# Variants of a minibinder against a bacterial NUDIX hydrolase

The target was a bacterial NUDIX hydrolase.

Target sequence: MSLYDDAVLVLKGYEGQDELRQAYLDHLAAHSDGMWKACQDGHITASALVIDPERGRVLLTLHKKLRMWLQMGGHCEPDDATVAQAALREATEESGIAGLTLLSGGPVRLDRHHTPCAWHLDVQYAAVAPGGAVEAISDESLDLRWFAYDEVADVADESVVRLLDATRARL

Starting binder sequence: QNFRAGLPLSDQKRRLKKFIMYIGLDPDDKFDEAEFRKHLQIGFGGVNLTVADFEEVKSQFPEEFIKEYSDAFKVMKEFFKELEQ

This is the structural model for those sequences.
């Protein structure tokens, strides 16, 4: 089963945001390369919000030039077998945390935004950090930090807040 | 077409901010002005944002970021200037 076929199945099974979900499906139907950055009209991206629900915290990464805290994510790669695996790969690479697991039930949110290069049709997951991972992130890290849920609106934009709200509704 | 010209001004500013954020989040080692203008037209060609609105959104970004992408910011300013006319 191709990554494209997986994305179609994931979107068909996704509940909520019906108009946006259908727009994603219509885009994939119109563009056989819609999983890839090369599709200039728009393409699927995958992201994950890394959480520690036991402590009520999220892990965000600092974009130094923007001075903003962001969730983890990026473009799909040829070796990604599923959209979920793309999201988990990005979160693992960016966090350095071994043993992240995605929250069950598929994506928690869809978010489409126009960029200077293309429409990004983001498929957003939540990834649960294992119990020891919180202590492994140093207070001295400049690029990674845990935030309490109620702190996120102070440090990140509205899209991260909406992703957090959707994640919490699934816990 | 995913932008709607009739959206409230605050929504249009938020969409512009998100658009600008992706200049820095999707690092392309080349600035392609023609492609940038194409997407700018698609996203904002039917909206009533002014140069003043653009400058307000731009002011929310760090000076180092603005300087690094100065070609893109110049094109955006020219674009919104043309829309006002």
């Amino acid at each position: 089963m191709s990554l494209y076929d997986d994305a179609v199945l994931v979107l068909k099974g996704y509940e909520g945001q019906d108009e946006l979900r259908q727009a994603y499906l219509d885009h994939l139907a119109a563009h056989s390369d819609g999983m890839w950055k090369a599709c200039q009209d728009g393409h699927i991206t995958a992201s994950a919000l890394v959480i520690d629900p036991e402590r009520g915290r999220v892990l965000l990464t600092l974009h130094k030039k923007l001075r903003m805290w962001l969730q983890m994510g990026g473009h799909c790669e040829p070796d990604d077998a599923t959209v979920a695996q793309a999201a988990l790969r990005e979160a693992t690479e960016e966090s350095g945390i071994a043993g992240l697991t995605l929250l069950s039930g598929g994506p928690v949110r869809l978010d489409r935004h126009h960029t200077p290069c293309a429409w990004h049709l983001d498929v957003q997951y939540a990834a649960v950090a294992p119990g020891g991972a919180v202590e492994a992130i140093s207070d001295e890290s400049l690029d990674l930090r845990w935030f309490a849920y109620d702190e996120v609106a102070d440090v990140a934009d509205e899209s991260v807040v909406r992703l957090l709200d959707a994640t919490r509704a699934r816990l | 077409q995913n932008f709607r010209a009739g959206l409230p001004l605050s929504d249009q500013k938020r969409r512009l901010k998100k658009f600008i954020m992706y200049i820095g989040l999707d690092p392309d080692d080349k600035f392609d002005e023609a492609e940038f203008r194409k997407h700018l037209q698609i996203g904002f060609g039917g909206v009533n944002l002014t140069v003043a609105d653009f400058e307000e959104v731009k002011s929310q970004f760090p000076e180092e970021f603005i300087k690094e992408y100065s070609d893109a910011f110049k094109v955006m300013k020219e674009f919104f200037k043309e829309l006002e006319q």

All structures and outcomes described here are computational predictions, and none has been tested experimentally.

## 1. Y22G and D29F

The first mutant combined the binder edits Y22G and D29F and was predicted to bind far more tightly than the starting design. In helix 1, glycine gave up the tyrosine's hydrogen bond to target H113 and its packing against H113, T115 and H120. In the following loop, F29 reached target P116, whereas the aspartate had made no lasting contact. Covering proline with an aromatic ring plausibly helped, although the two edits were not separated. This mutant became the current lead.

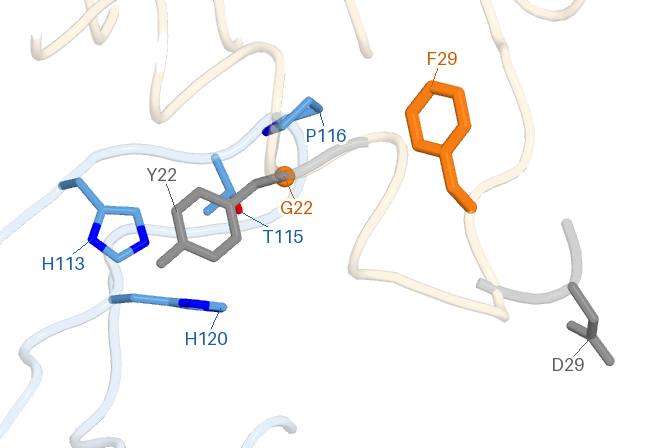
Y22G and D29F near target H113, T115, P116 and H120, with old side chains in gray, new ones in orange and target residues in blue. Dashes in these pictures mark polar contacts in a single prediction; some don't hold up in repeat predictions, and the text doesn't count them.

## 2. K17I and F19L

Predicted affinity fell with K17I and F19L, both in helix 1. Binder K17 had rested against target M68, a contact that isoleucine did not keep. Binder F19 had spanned target H114, T115 and P116, while the smaller leucine reached only P116. Either loss could explain the decline, and the current lead was retained.

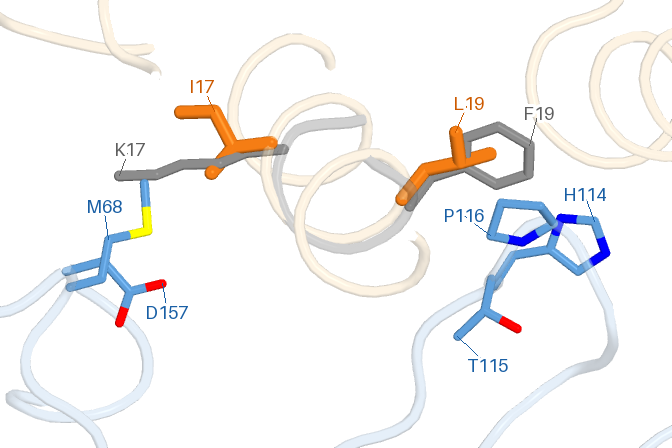
F19L and K17I beside target M68, H114, T115, P116 and D157.

## 3. F29Y, G43L and F65R

A mutant carrying F29Y, G43L and F65R was predicted to bind much more weakly and was discarded. It could not be placed reliably on the target, so only the old contacts offered clues. Binder G43, in helix 2, had grazed target H114, where leucine might have lacked room. The other edits added polarity where binder F29 had covered target P116 and binder F65 had met target K65 and L66.

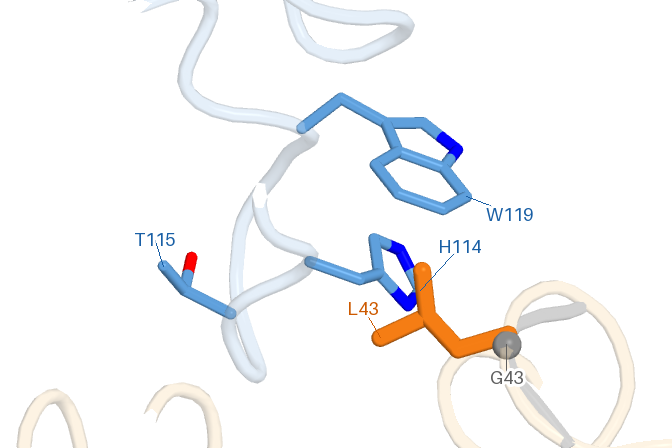
G43L near target H114, T115 and W119, with the mutant superimposed on the current lead's pose.

## 4. R14L

The single edit R14L, in helix 1, was expected to enhance affinity. The binder's arginine had lain against target R162, bringing like charges together. Leucine instead packed against target D157, E158 and S159, and binder M21 gained contact with target L70. Relief of charge repulsion, together with the new packing, was the likely reason. The mutant became the current lead.

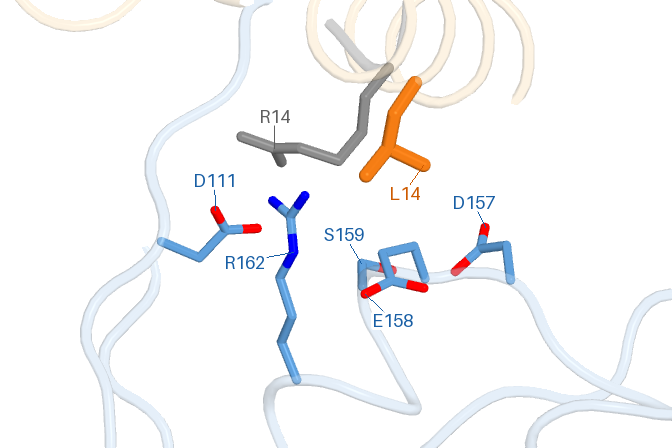
R14L among target D111, D157, E158, S159 and R162.

## 5. M21V, E64Q and Y69S

With M21V, E64Q and Y69S, predicted affinity was lower. In helix 1, the short, branched valine still met target L66 and M68 but lost methionine's reach to L70. In helix 4, E64Q removed a salt bridge to target R67, and Y69S removed a hydrogen bond to target K65, which also lost its salt bridge with binder E68. This mutant alone could not show which loss mattered, and none of its edits was kept.

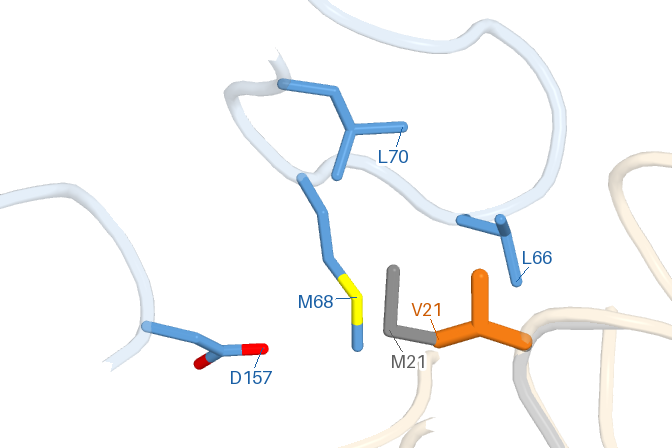
M21V beside target L66, M68, L70 and D157.

## 6. F3P

F3P left predicted affinity essentially unchanged. The phenylalanine, in the binder's N-terminal loop, had only brushed target R112, and proline made no persistent contact, so there seemed little to lose. The current lead stayed as it was.

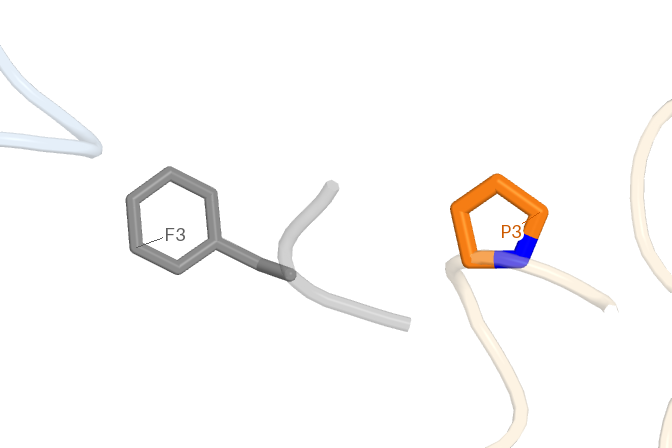
F3P with the earlier binder superimposed on the new pose and no target residue near enough to be shown.

## 7. R4L, G22L and G24T

Predicted affinity fell sharply with R4L, G22L and G24T. The loop edit R4L removed packing against target W119. In helix 1, L22 met target T115 and T24 met target H63 and L66, where the glycines had made only glancing contact. Nearby, however, binder K17 lost a salt bridge to target D157, and binder M21 lost touch with target L70. The added bulk may have shifted the helix, although no single edit could be blamed. The mutant was set aside.

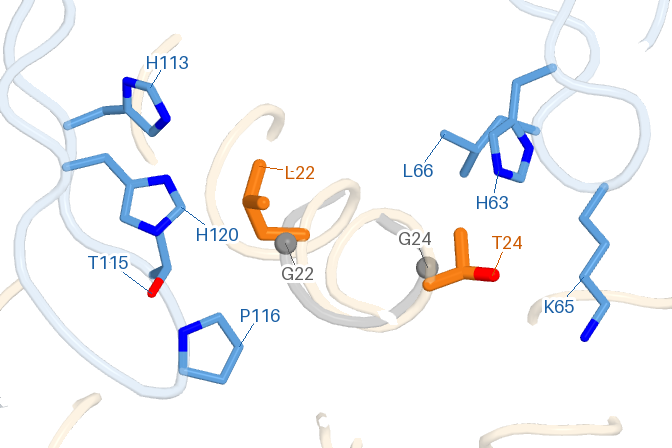
G24T and G22L facing target H63, K65, L66, H113, T115, P116 and H120.

## 8. L14D and H39L

Together, L14D and H39L were expected to reduce affinity greatly. Binder H39, in helix 2, had hydrogen-bonded to target H114 and the backbone of P116 while packing against H114, P116 and C117. Leucine, whose side chain cannot form hydrogen bonds, kept only the packing on target P116. Binder D14 gained a salt bridge to target R162 but surrendered the packing against D157, E158 and S159. The new ion pair apparently could not offset the combined losses, and neither edit was carried forward.

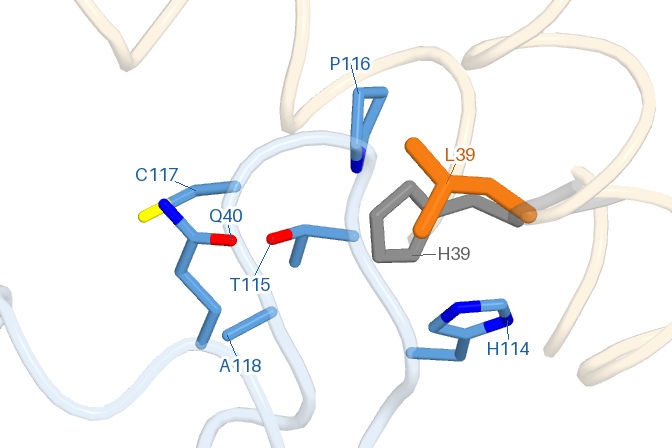
H39L beside target H114, T115, P116, C117 and A118.

## 9. F3P and R15Q

The mutant with F3P and R15Q was predicted to bind about as tightly as the current lead, which it did not replace. Binder P3 again found no stable partner. In helix 1, R15 had formed a salt bridge with target D111 and a hydrogen bond to the backbone of R112, whereas glutamine only skimmed the surface. The contacts did not explain why these losses cost so little.

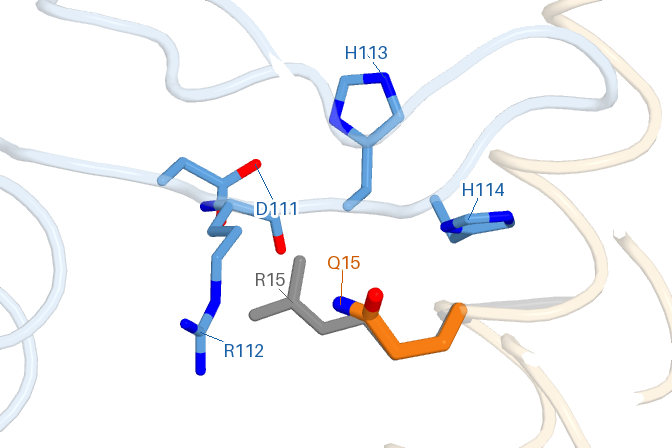
R15Q near target D111, R112, H113 and H114.

## 10. R4N

R4N made no appreciable difference to predicted affinity and was not adopted here. The binder's long arginine had lain against target W119, which the shorter asparagine scarcely reached. That loop contact therefore appeared dispensable.

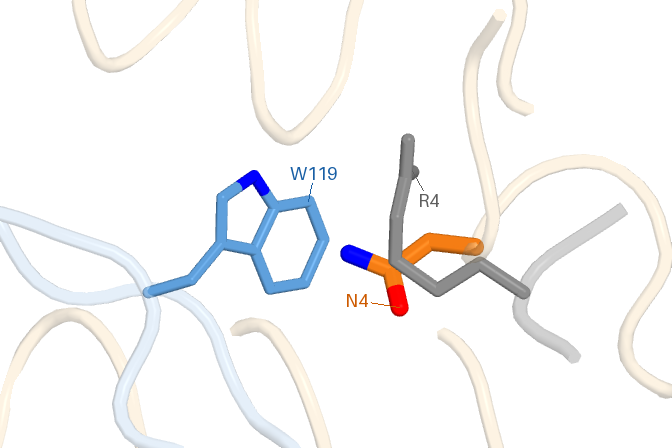
R4N next to target W119.

## 11. F3P, R4N and G22F

Predicted affinity rose when F3P, R4N and G22F were combined. In helix 1, F22 packed against target H113, T115 and H120, a surface that glycine had left largely uncovered. Binder P3 now rested on target R112 and W119, while binder N4 remained marginal. Because F3P and R4N had each been neutral alone, G22F was the likeliest contributor, though cooperation among the edits was possible. Its ring recovered the packing partners of the starting tyrosine without a hydroxyl group to accommodate. All three edits passed into the current lead.

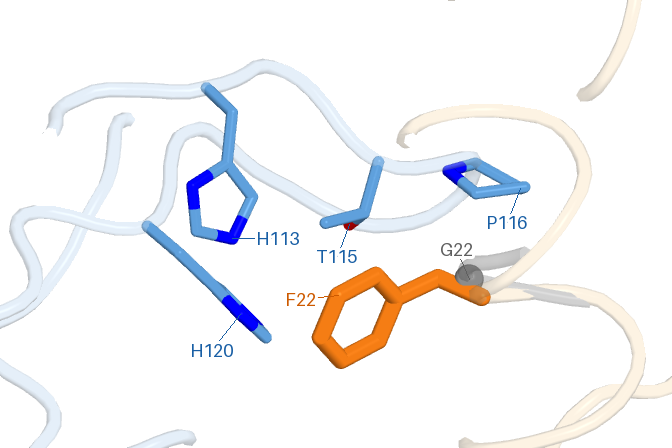
G22F among target H113, T115, P116 and H120.

## 12. I42S

The I42S mutant was predicted to bind more weakly. In helix 2, isoleucine had packed against target H114 and W119. Serine formed a hydrogen bond to target H114 instead, while binder H39 lost one to the same residue. A small polar group seemed a poor substitute for nonpolar bulk against these rings, and the current lead kept I42.

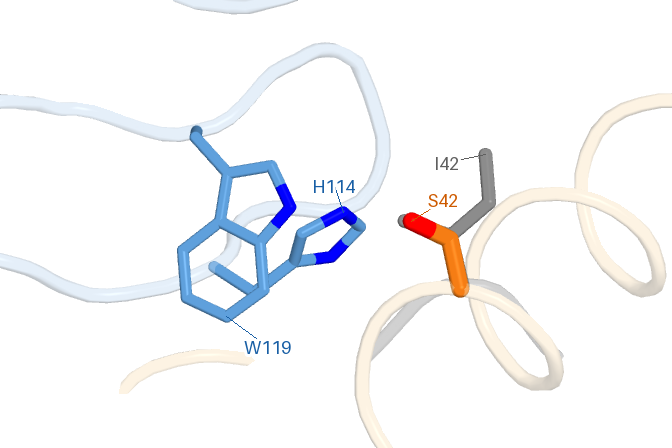
I42S beside target H114 and W119.

## 13. Y69S

On its own, Y69S barely altered predicted affinity and was not retained. The helix 4 tyrosine's hydrogen bond to target K65 disappeared, as did the salt bridge from binder E68 to that lysine. Water may have replaced these polar partners at little cost. This suggested that M21V, E64Q or both had caused the decline in mutant 5, although the background had since changed.

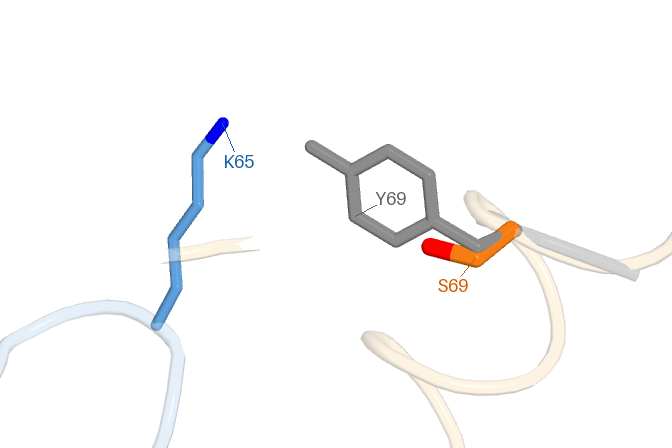
Y69S near target K65.

## 14. F29W and E68D

Predicted affinity held steady with F29W and E68D. The larger loop residue W29 covered target C117 as well as P116, while the shorter D68 in helix 4 lost the salt bridge to target K65. The effects may have been small or may have cancelled. The current lead was unchanged.

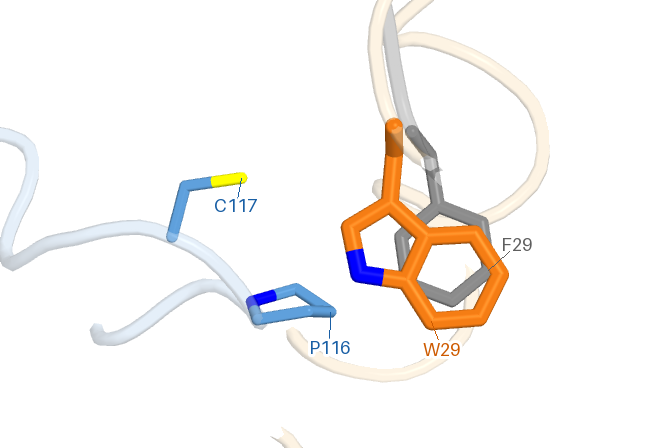
F29W beside target P116 and C117.

## 15. R15Q

R15Q alone was expected neither to enhance nor to reduce affinity noticeably. Glutamine lost the salt bridge to target D111, but it preserved the hydrogen bond to the backbone of target R112 and packed against H113. As in mutant 9, the charge at this helix 1 position seemed unnecessary. The edit was not carried forward.

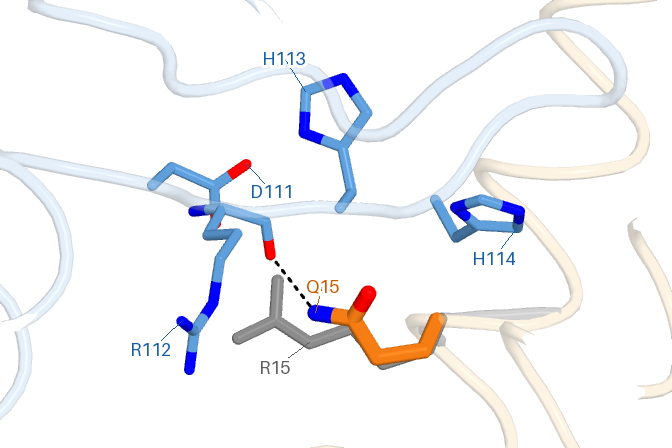
R15Q alongside target D111, R112, H113 and H114.

## The best design and what the target favors

Mutant 11 was the best design overall and was predicted to bind far more tightly than the starting binder, from which it differed by F3P, R4N, R14L, Y22F and D29F.

Final binder sequence: QNPNAGLPLSDQKLRLKKFIMFIGLDPDFKFDEAEFRKHLQIGFGGVNLTVADFEEVKSQFPEEFIKEYSDAFKVMKEFFKELEQ

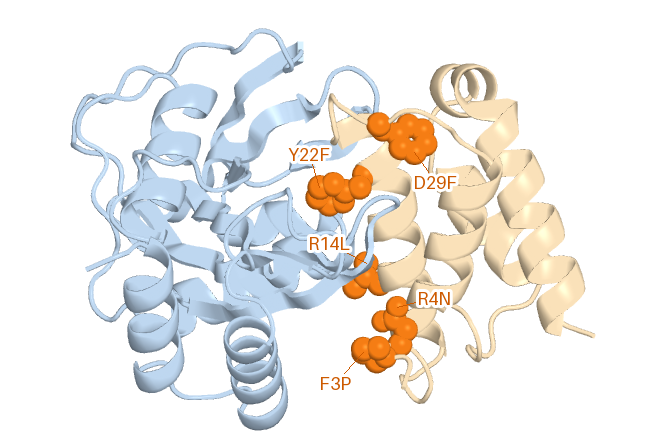
The final complex, with the target in pale blue, the binder in pale orange and side chains that differ from the start as orange spheres.

The predictions favored a binder that surrounded the target segment from H113 to C117 with rings and nonpolar side chains. The preferred set was phenylalanine at binder positions 19, 22 and 29, isoleucine at 42 and a hydrogen-bonding histidine at 39, with tryptophan apparently tolerated at 29. Elsewhere, they favored leucine at binder position 14, against target E158 and S159, and a long methionine at 21, reaching target L66, M68 and L70. The evidence was most direct for binder positions 14 and 42, since the others changed only in combination.

The main things to avoid, by these predictions, were a positive charge at binder position 14, next to target R162, and a small polar residue at 42. Mutants that trimmed binder F19 or M21, replaced H39, or enlarged G24 or G43 also had lower predicted affinity, though each carried other edits. By contrast, the polar contacts of binder R15, E68 and Y69 could be lost with little predicted cost.